Engineer: How does an antibody grip a site where exposed leucines and tryptophans lie among charged side chains, beside a loop that offers mostly backbone? The target is an acylphosphatase from Rhodobacterales, and the binder is an antibody Fv.

Target: MTRAADPDPFRPAGAVPLLITGSLADDGFLDWIRHRAGVLDLQAEIRRLSPTAIRVTVAGPDPLIWAMEAACSLGPAGVLVEDIAREPRQ

Starting design: VH: EVQLVESGGGLVQPGGSLRLSCAASGFTFNDDYEHWVRQAPGKGLEWVASIILGKGKISYADSVKGRFTISADTSKNTAYLQMNSLRAEDTAVYYCARIPREQPSSKKPTPPPLEDYWGQGTLVTVSS VL: DIQMTQSPSSLSASVGDRVTITCRASQSTSPMLAWYQQKPGKAPKLLIYSGAFLQSGVPSRFSGSRSGTDFTLTISSLQPEDFATYYCQQFNPRSWTFGQGTKVEIK

Modelled complex:
Amino acid sequence: MTRAADPDPFRPAGAVPLLITGSLADDGFLDWIRHRAGVLDLQAEIRRLSPTAIRVTVAGPDPLIWAMEAACSLGPAGVLVEDIAREPRQ
Amino acid sequence: EVQLVESGGGLVQPGGSLRLSCAASGFTFNDDYEHWVRQAPGKGLEWVASIILGKGKISYADSVKGRFTISADTSKNTAYLQMNSLRAEDTAVYYCARIPREQPSSKKPTPPPLEDYWGQGTLVTVSS
Amino acid sequence: DIQMTQSPSSLSASVGDRVTITCRASQSTSPMLAWYQQKPGKAPKLLIYSGAFLQSGVPSRFSGSRSGTDFTLTISSLQPEDFATYYCQQFNPRSWTFGQGTKVEIK
């Protein structure tokens, strides 16, 4: 019997956790990430870990996830993305 | 229409210096990536250096660190590559390229294409 | 240091052939990957971005795919204008890396 864990509808099979690091303090960046994921029809969970680190967990078709990775690697004007990587599973 | 024009190539002796320029037209100033890629005769493409215009964030390939300096003058819409301590292996056609960054605006495109723009290249020959 | 190992270094093919070019990254990363076509004396031309998306104006006979650290460019039916050198390129915010190139020659 599984415990009554808080279901995370954001964590379907195949969800990809991305760690974005850099100078990311611009609060508009989180809204930009959400907007890009929406344009790509991806489900996304966004957690700001610090002014220099954001975790974005995305789910959807692989080519659209690749497009999300590319968009985040460049980043919008107003932030400096220094690295983006898929996090290992825990 | 967007154009990138490289200039400043030529013949130089080993140990010499040369300054390349990349002038852009048809761009509104923003904080694009601007980078240099070189290609030695008969060889493949090699990334050299990048700068984010307006931000001054700079990256170099290991093969040129300490010898080359990338810079930009946003008022002239021009990027520069200062090349010092030149070696024969620096002989190449040098291309500049620019990758615009997306504005955080409310426009709703499909997934943005990677828009890159390339110049025609300028030849640098390092020969004794 | 990310290395991009591209294979084969050259190939000979006839018009109408299916051509497959492979590029392997030395590390598992989350980079942009692009494929470029270059003809002699010309600047590189972008064909595929973000692993699988066709740049505007690129014919649908070109396709890209990814499996782990392996990236593949496929030309489903080679045309006379496709004889060129092809490069993969990985973009990471810290650095950029090209594969060594694959020269596609007419048989």

Analyst: The structures and effects we discuss are all computed predictions, untested by experiment. H: and L: mark the binder's heavy and light chains, each numbered sequentially, and unprefixed residues belong to the target. Initially, H:Arg101 hydrogen-bonds to the backbone of Leu74, Gly75, Pro76 and Val79. Both chains surround Leu74, and the light chain reaches along the helix to Trp66.

Engineer: H:Glu102 forms a salt bridge with Arg36 and a backbone hydrogen bond with Ala77. What happens to binding with proline in place of H:Glu102?

Analyst: Binding probably deteriorates. The proline finds no lasting contact, the binder shifts, and L:Ala52 leaves Trp66. Proline has neither a charge nor a backbone NH, which may explain the loss. The starting sequence remains the working design.

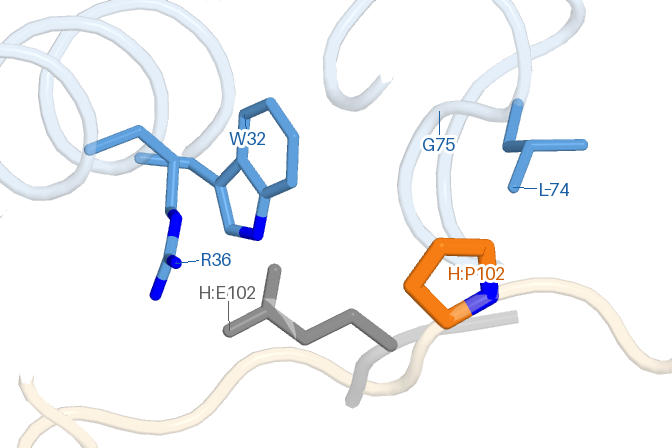
Proline in place of H:Glu102 near Trp32 and Arg36, with the old side chain gray, the new one orange and target residues blue. Each close-up shows one of several predicted models, with close polar atoms joined by dashes; the text follows the consensus of the predictions, so the two can differ.

Engineer: Take serine in place of H:Pro104, isoleucine in place of H:Thr110 and arginine in place of H:Pro111. H:Pro104 rests on Pro76 and Ala77, H:Thr110 grazes Arg36 and Val39, and H:Pro111 meets Leu40. Stronger binder, weaker binder, or no change?

Analyst: A weaker binder is predicted. Isoleucine settles against Arg36 and Val39, but serine keeps only Pro76 and arginine has no steady partner. The lost proline contacts may outweigh the gain.

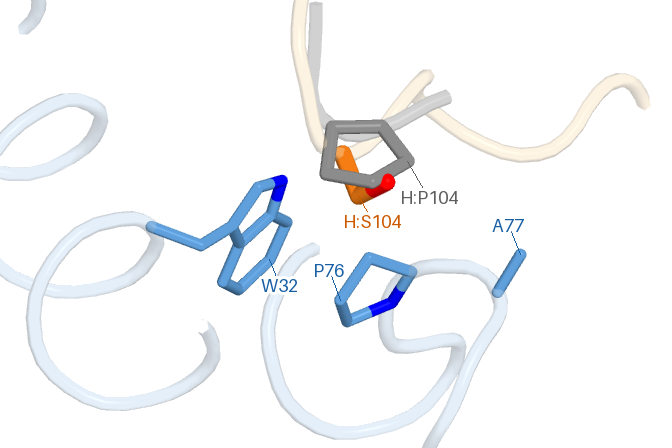
Serine in place of H:Pro104, beside Trp32, Pro76 and Ala77.

Engineer: Consider tyrosine in place of H:Asp31, proline in place of H:Lys107 and arginine in place of L:Pro93. The aspartate touches Ala77, the lysine brushes His35, and the old proline lies against Val81 and Glu82. Is the effect on affinity positive, negative, or null?

Analyst: Positive, as modelled, and this becomes the working design. Tyrosine keeps Ala77, proline sits against His35, and arginine retains Glu82. Elsewhere, contacts form with Gly28, Ser73 and Leu74, while one with Trp66 goes. Proline may steady the long third heavy-chain loop, but no mutation can be credited alone.

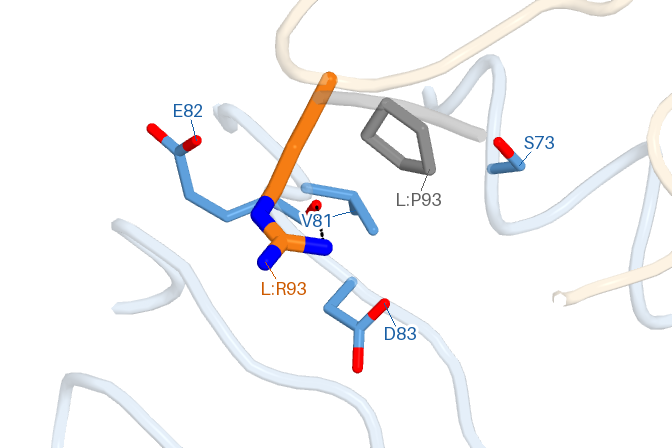
Arginine in place of L:Pro93, near Val81, Glu82 and Asp83.

Engineer: H:Lys55, in the second heavy-chain loop, scarcely reaches Gly78. With phenylalanine in place of H:Lys55, would the complex be more or less stable?

Analyst: More stable, by prediction, so the mutation is kept. The ring lies across Gly78, Val79 and Leu80, although H:Ile99 loses Leu74. This uncharged patch probably suits a flat, nonpolar ring better than a flexible cation.

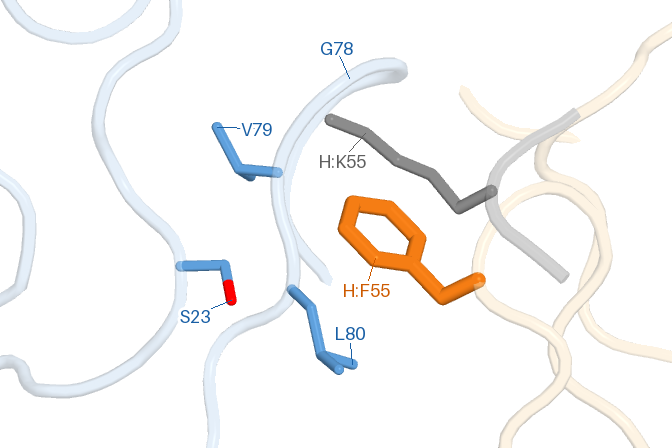
Phenylalanine in place of H:Lys55, with Gly78, Val79 and Leu80.

Engineer: One mutant has serine in place of H:Tyr31, isoleucine in place of H:Glu102, phenylalanine in place of H:Leu114 and arginine in place of L:Ser50. The tyrosine covers Ala77 and Gly78, the glutamate bonds to Trp32, Arg36 and Ala77, the leucine meets Leu74, and L:Ser50 meets Trp66. Does this reduce the binder's hold?

Analyst: Yes, the predicted hold is greatly reduced. Isoleucine nestles among Trp32, Arg36, Ala71 and Leu74, but the salt bridge disappears and H:Pro104 leaves Gly28, Pro76 and Ala77. Serine keeps Ala77, phenylalanine keeps Leu74, and arginine meets Ala70. The long loop may be seated less well, though the blame cannot be apportioned.

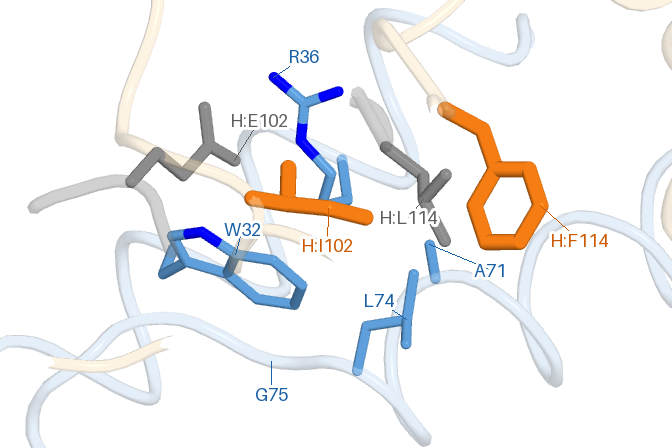
Isoleucine in place of H:Glu102 and phenylalanine in place of H:Leu114, near Trp32, Arg36 and Leu74.

Engineer: L:Thr29 has no regular partner on the target. What happens with asparagine in place of L:Thr29?

Analyst: Binding is expected to stay level, so the working design stands. Asparagine only skims Asp83 and Ile84, perhaps too lightly to matter. Other shifts, including a new salt bridge from L:Arg94 to Glu82, bring no net benefit.

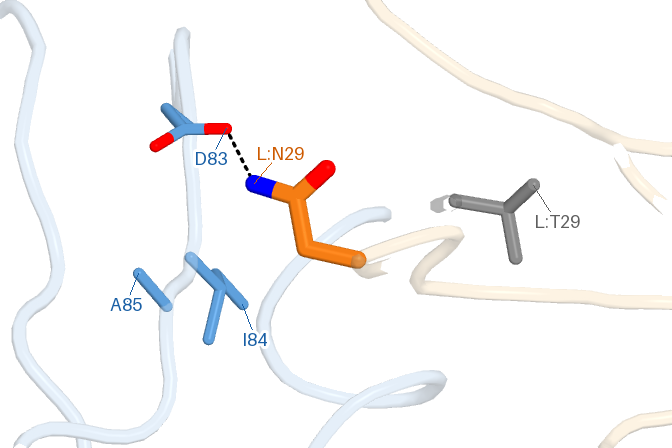
Asparagine in place of L:Thr29, near Asp83, Ile84 and Ala85.

Engineer: L:Gly51 just reaches Trp66. Does alanine in place of L:Gly51 count as stronger, weaker, or no change?

Analyst: Weaker, in the prediction. Alanine makes no lasting contact, L:Tyr49 loses its hydrogen bond and packing with Ala70, and L:Phe53 leaves Leu40, despite heavy-chain gains at Leu74 and Arg36. Glycine may permit a loop shape that positions its neighbours.

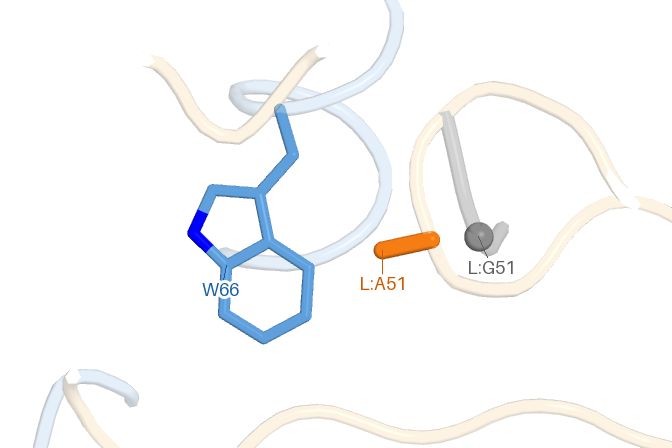
Alanine in place of L:Gly51, beside Trp66.

Engineer: L:Arg94 lacks a steady contact in the working design. Is phenylalanine in place of L:Arg94 positive, negative, or null for affinity?

Analyst: Null, as computed, and the mutant is set aside. The ring lies against Leu80 and Glu82, but salt bridges from H:Lys57 to Glu82 and from L:Arg66 to Glu69 vanish. The gain and losses plausibly cancel.

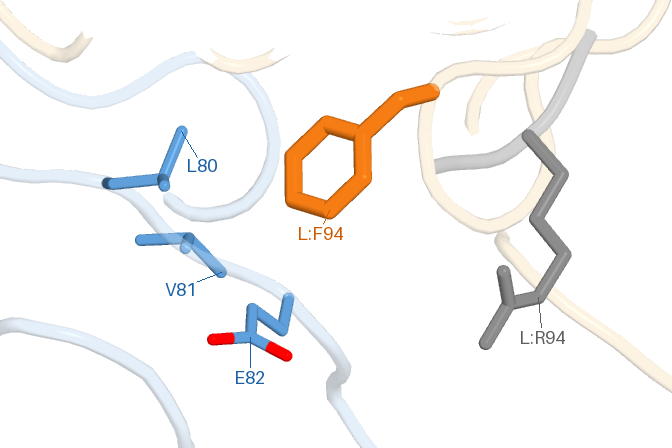
Phenylalanine in place of L:Arg94, with Leu80, Val81 and Glu82.

Engineer: Suppose we have histidine in place of L:Met32, tyrosine in place of L:Gly51 and lysine in place of L:Arg93. The methionine touches Ala70 and Ser73, the glycine grazes Trp66, and the arginine leans on Glu82. Is the complex more or less stable?

Analyst: Less stable, as modelled. Histidine hydrogen-bonds to the Ala70 backbone, and tyrosine bonds to Asp62 while covering Trp66, but lysine only brushes Glu82 and Asp83. L:Tyr49 and L:Phe53 lose the same contacts as with L:Ala51, so removing the glycine is a likely contributor.

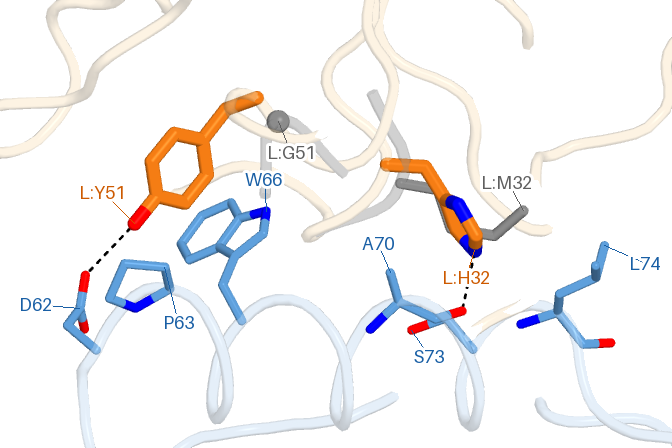
Histidine in place of L:Met32 and tyrosine in place of L:Gly51, near Asp62, Trp66, Ala70 and Ser73.

Engineer: H:Gln103 skims Ala77, H:Leu114 rests on Leu74, and L:Leu54 has no steady partner. Is the hold reduced with phenylalanine in place of H:Gln103, valine in place of H:Leu114 and serine in place of L:Leu54?

Analyst: Yes, the expected hold falls sharply. No reliable arrangement of the complex emerges, so contacts cannot explain why.

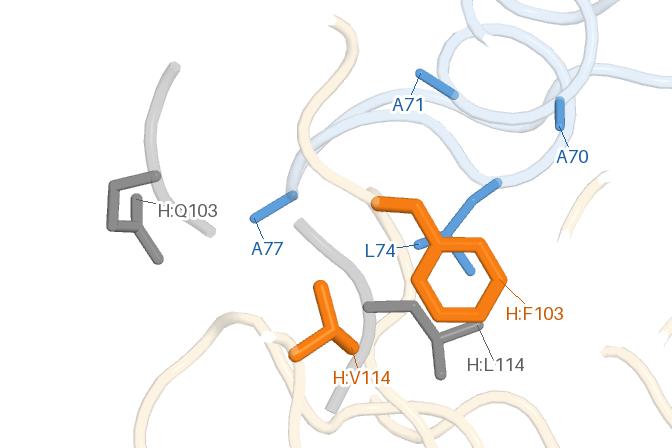
Phenylalanine in place of H:Gln103 and valine in place of H:Leu114, overlaid on the working design's pose near Leu74 and Ala77.

Engineer: What happens with isoleucine in place of H:Glu34, alanine in place of L:Gly51 and isoleucine in place of L:Phe53? The glutamate makes no lasting contact, the glycine grazes Trp66, and the ring spans Leu40, Leu64 and Ala67.

Analyst: Predicted binding deteriorates greatly. L:Ile53 reaches only Ala67, the other two make no steady contact, and H:Leu114 loses Leu74. The alanine is already unfavorable alone, and poorer coverage of the nonpolar patch may add to the cost.

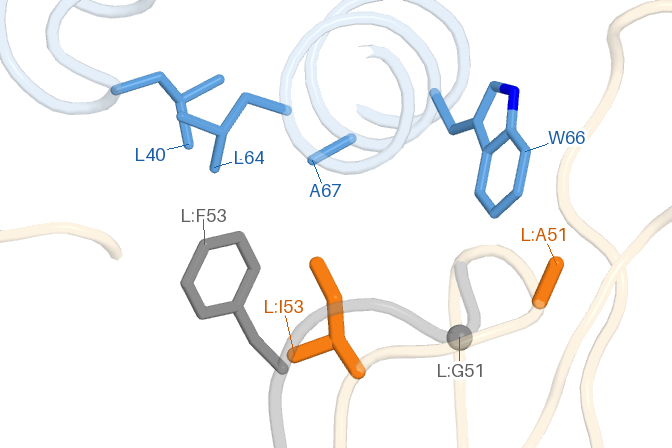
Isoleucine in place of L:Phe53 and alanine in place of L:Gly51, with Leu40, Leu64, Trp66 and Ala67.

Engineer: Now take aspartate in place of H:Glu102, histidine in place of H:Pro104 and threonine in place of H:Pro111. The glutamate engages Trp32, Arg36 and Ala77. H:Pro104 touches Gly28, Trp32, Pro76 and Ala77, while H:Pro111 covers Val39 and Leu40. Stronger, weaker, or no change?

Analyst: Much weaker, by prediction. Aspartate keeps the hydrogen bonds to Trp32 and Ala77 but loses the Arg36 salt bridge. Histidine and threonine make only glancing contacts, and H:Pro107 and H:Lys108 release His35. A shorter acid and the loss of two rigid prolines may together loosen the loop.

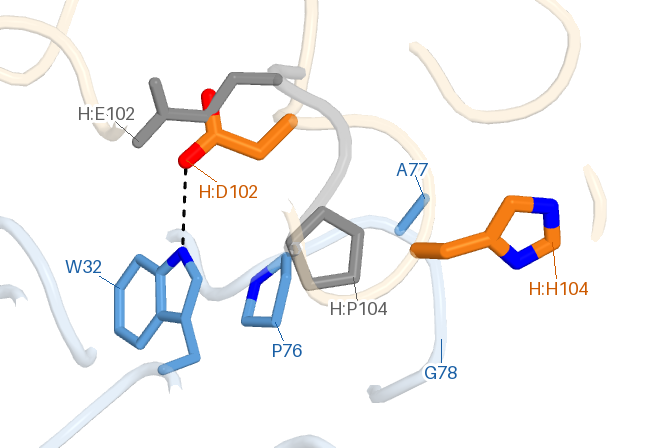
Histidine in place of H:Pro104 and aspartate in place of H:Glu102 near Trp32, Pro76 and Ala77, with the old binder overlaid on the new pose.

Engineer: Another mutant combines aspartate in place of H:Pro109, phenylalanine in place of H:Pro113, asparagine in place of L:Thr29 and phenylalanine in place of L:Arg94. H:Pro109 brushes His35, Arg36 and Val39, H:Pro113 meets Arg36 and Ala71, and the light-chain pair has no steady contacts. Positive, negative, or null?

Analyst: Positive for predicted affinity, and all four enter the working design. Aspartate hydrogen-bonds to His35, H:Phe113 covers Arg36, Val39 and Leu40, and L:Phe94 lies along Leu80, Val81 and Glu82, while H:Lys57 loses its salt bridge. Each light-chain mutation is neutral alone, which points toward the heavy-chain pair, though a joint effect is possible.

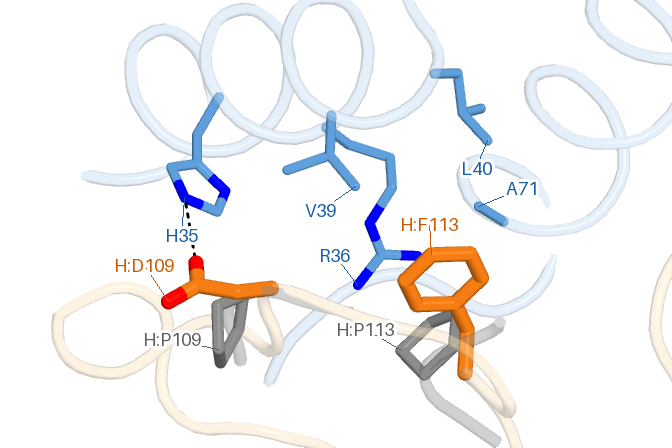
Phenylalanine in place of H:Pro113 and aspartate in place of H:Pro109, near His35, Arg36, Val39 and Leu40.

Engineer: L:Pro31 sits against Glu69 and Ile84, and its backbone hydrogen-bonds to Trp66. Would asparagine in place of L:Pro31 make the complex more or less stable?

Analyst: Less stable, as computed. Asparagine merely grazes Ser73 and Ile84, and L:Arg66 loses its salt bridge with Glu69. Proline's ring probably supplies both packing and a backbone shape suited to Trp66.

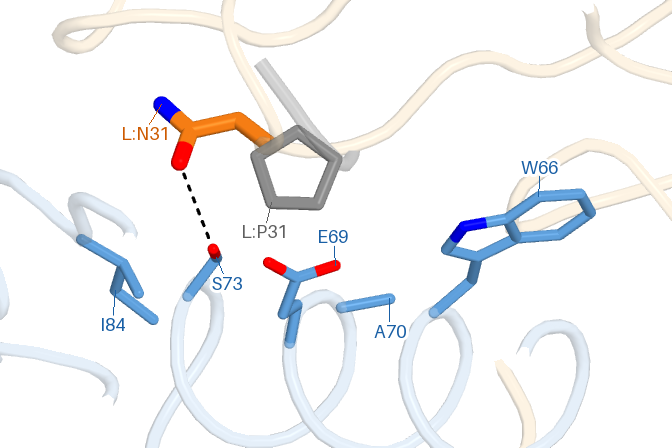
Asparagine in place of L:Pro31, with Trp66, Glu69, Ser73 and Ile84.

Engineer: H:Ile52 touches Leu80, H:Pro111 now lacks a steady contact, and L:Met32 lies against Ser73 and Leu74. Is the hold reduced by valine in place of H:Ile52, isoleucine in place of H:Pro111 and asparagine in place of L:Met32?

Analyst: No, the modelled hold becomes firmer, making this the working design. Valine keeps Leu80, isoleucine reaches Leu40 and bonds through its backbone to Arg36, and asparagine hydrogen-bonds to Ser73. The added polar bonds may help, but their separate contributions are unknown.

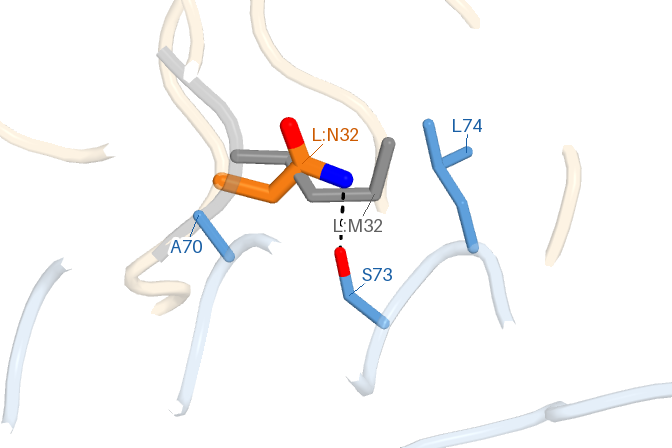
Asparagine in place of L:Met32, beside Ala70, Ser73 and Leu74.

Engineer: What happens with tyrosine in place of H:Glu102, asparagine in place of H:Pro107 and phenylalanine in place of L:Tyr49? The glutamate now bonds to Trp32 and Ala77, and the proline touches His35. L:Tyr49, in the framework, bonds to Ala70 and Ser73 and touches Leu74.

Analyst: Binding is expected to deteriorate badly. The new tyrosine packs widely, including against Trp32 and Leu74, but lacks the Trp32 hydrogen bond. Asparagine loses His35, and phenylalanine, having no hydroxyl, keeps only the packing. H:Pro104 also leaves Gly28 and Pro76. Extra bulk apparently cannot repay these losses.

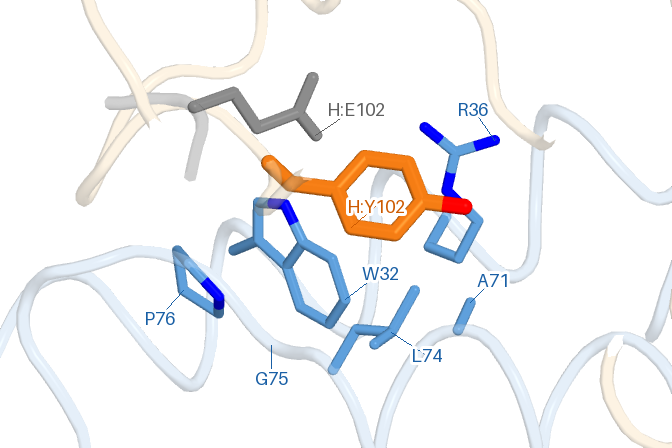
Tyrosine in place of H:Glu102, among Trp32, Arg36, Ala71 and Leu74.

Engineer: Consider arginine in place of H:Lys57, aspartate in place of H:Gln103 and threonine in place of L:Ala52. The lysine rests on Leu80, the glutamine skims Ala77, and the alanine meets Trp66. Stronger, weaker, or no change?

Analyst: A weaker binder is predicted. Arginine keeps Leu80 and gains a salt bridge with Glu82, but aspartate has no partner and threonine hardly reaches Trp66. L:Phe53 loses Leu64 and L:Arg66 loses Glu69, suggesting that a poorer fit along the helix outweighs the new bridge.

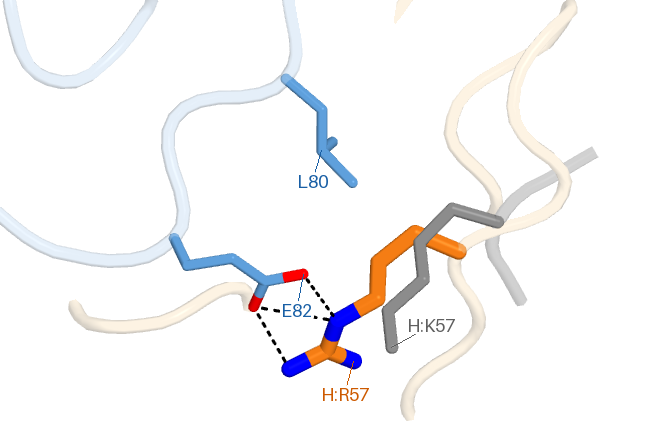
Arginine in place of H:Lys57, with Leu80 and Glu82.

Engineer: L:Ser50 lightly touches Ala67 and Ala70. Is the effect of leucine in place of L:Ser50 positive, negative, or null?

Analyst: Negative for computed affinity. Leucine presses against Ala70, but L:Pro31 trades its Trp66 hydrogen bond for packing, and L:Arg66 loses Glu69. A larger side chain may displace the light chain on this helix.

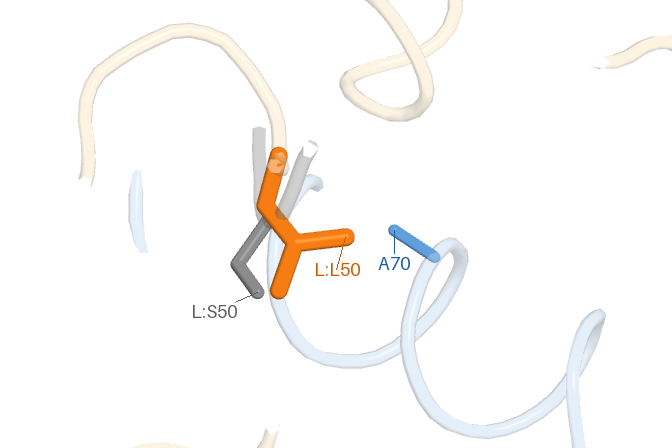
Leucine in place of L:Ser50, beside Ala70.

Engineer: Which design comes out best overall?

Analyst: The current working design, which is predicted to bind far better than the start and has a confidently modelled interface. It carries H:Tyr31, H:Val52, H:Phe55, H:Pro107, H:Asp109, H:Ile111, H:Phe113, L:Asn29, L:Asn32, L:Arg93 and L:Phe94.

Final design: VH: EVQLVESGGGLVQPGGSLRLSCAASGFTFNYDYEHWVRQAPGKGLEWVASIVLGFGKISYADSVKGRFTISADTSKNTAYLQMNSLRAEDTAVYYCARIPREQPSSPKDTIPFLEDYWGQGTLVTVSS VL: DIQMTQSPSSLSASVGDRVTITCRASQSNSPNLAWYQQKPGKAPKLLIYSGAFLQSGVPSRFSGSRSGTDFTLTISSLQPEDFATYYCQQFNRFSWTFGQGTKVEIK

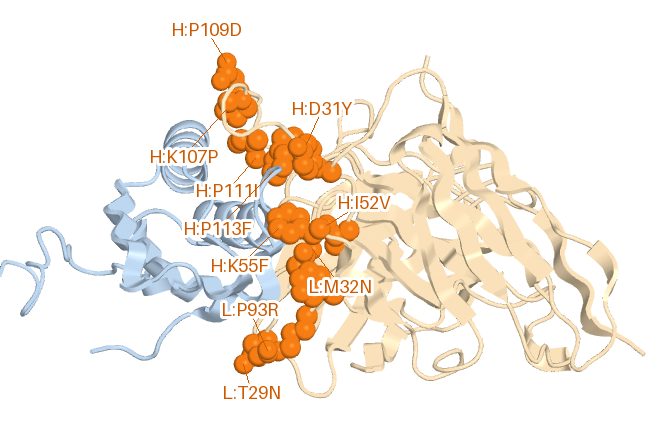
The whole final complex, with the target pale blue, the binder pale orange and side chains that differ from the start as orange spheres.

Engineer: What does this target want from a binder?

Analyst: The predictions favor aromatic cover for its nonpolar patches. The clearest case is H:Phe55 over Gly78, Val79 and Leu80. L:Phe53 covers Leu64 and Ala67, H:Phe113 ends up against Trp32, Arg36 and Ala71, and H:Tyr33, L:Tyr49 and L:Phe91 join H:Leu114 around Leu74.

They also favor well-placed polar groups: H:Arg101 on the target loop's backbone, H:Glu102 at Trp32 and Ala77, H:Asp109 at His35, and L:Asn32 and L:Tyr49 at Ser73, with L:Arg66 and L:Arg93 facing acidic residues. Proline appears to suit L:31 and H:104, and small residues suit L:50 and L:51.

They disfavor enlarging those small residues or replacing H:Glu102, even with another acid, although much of the evidence comes from combined mutations. Above all, they disfavor gaining a local contact at the cost of its neighbours' hydrogen bonds and packing.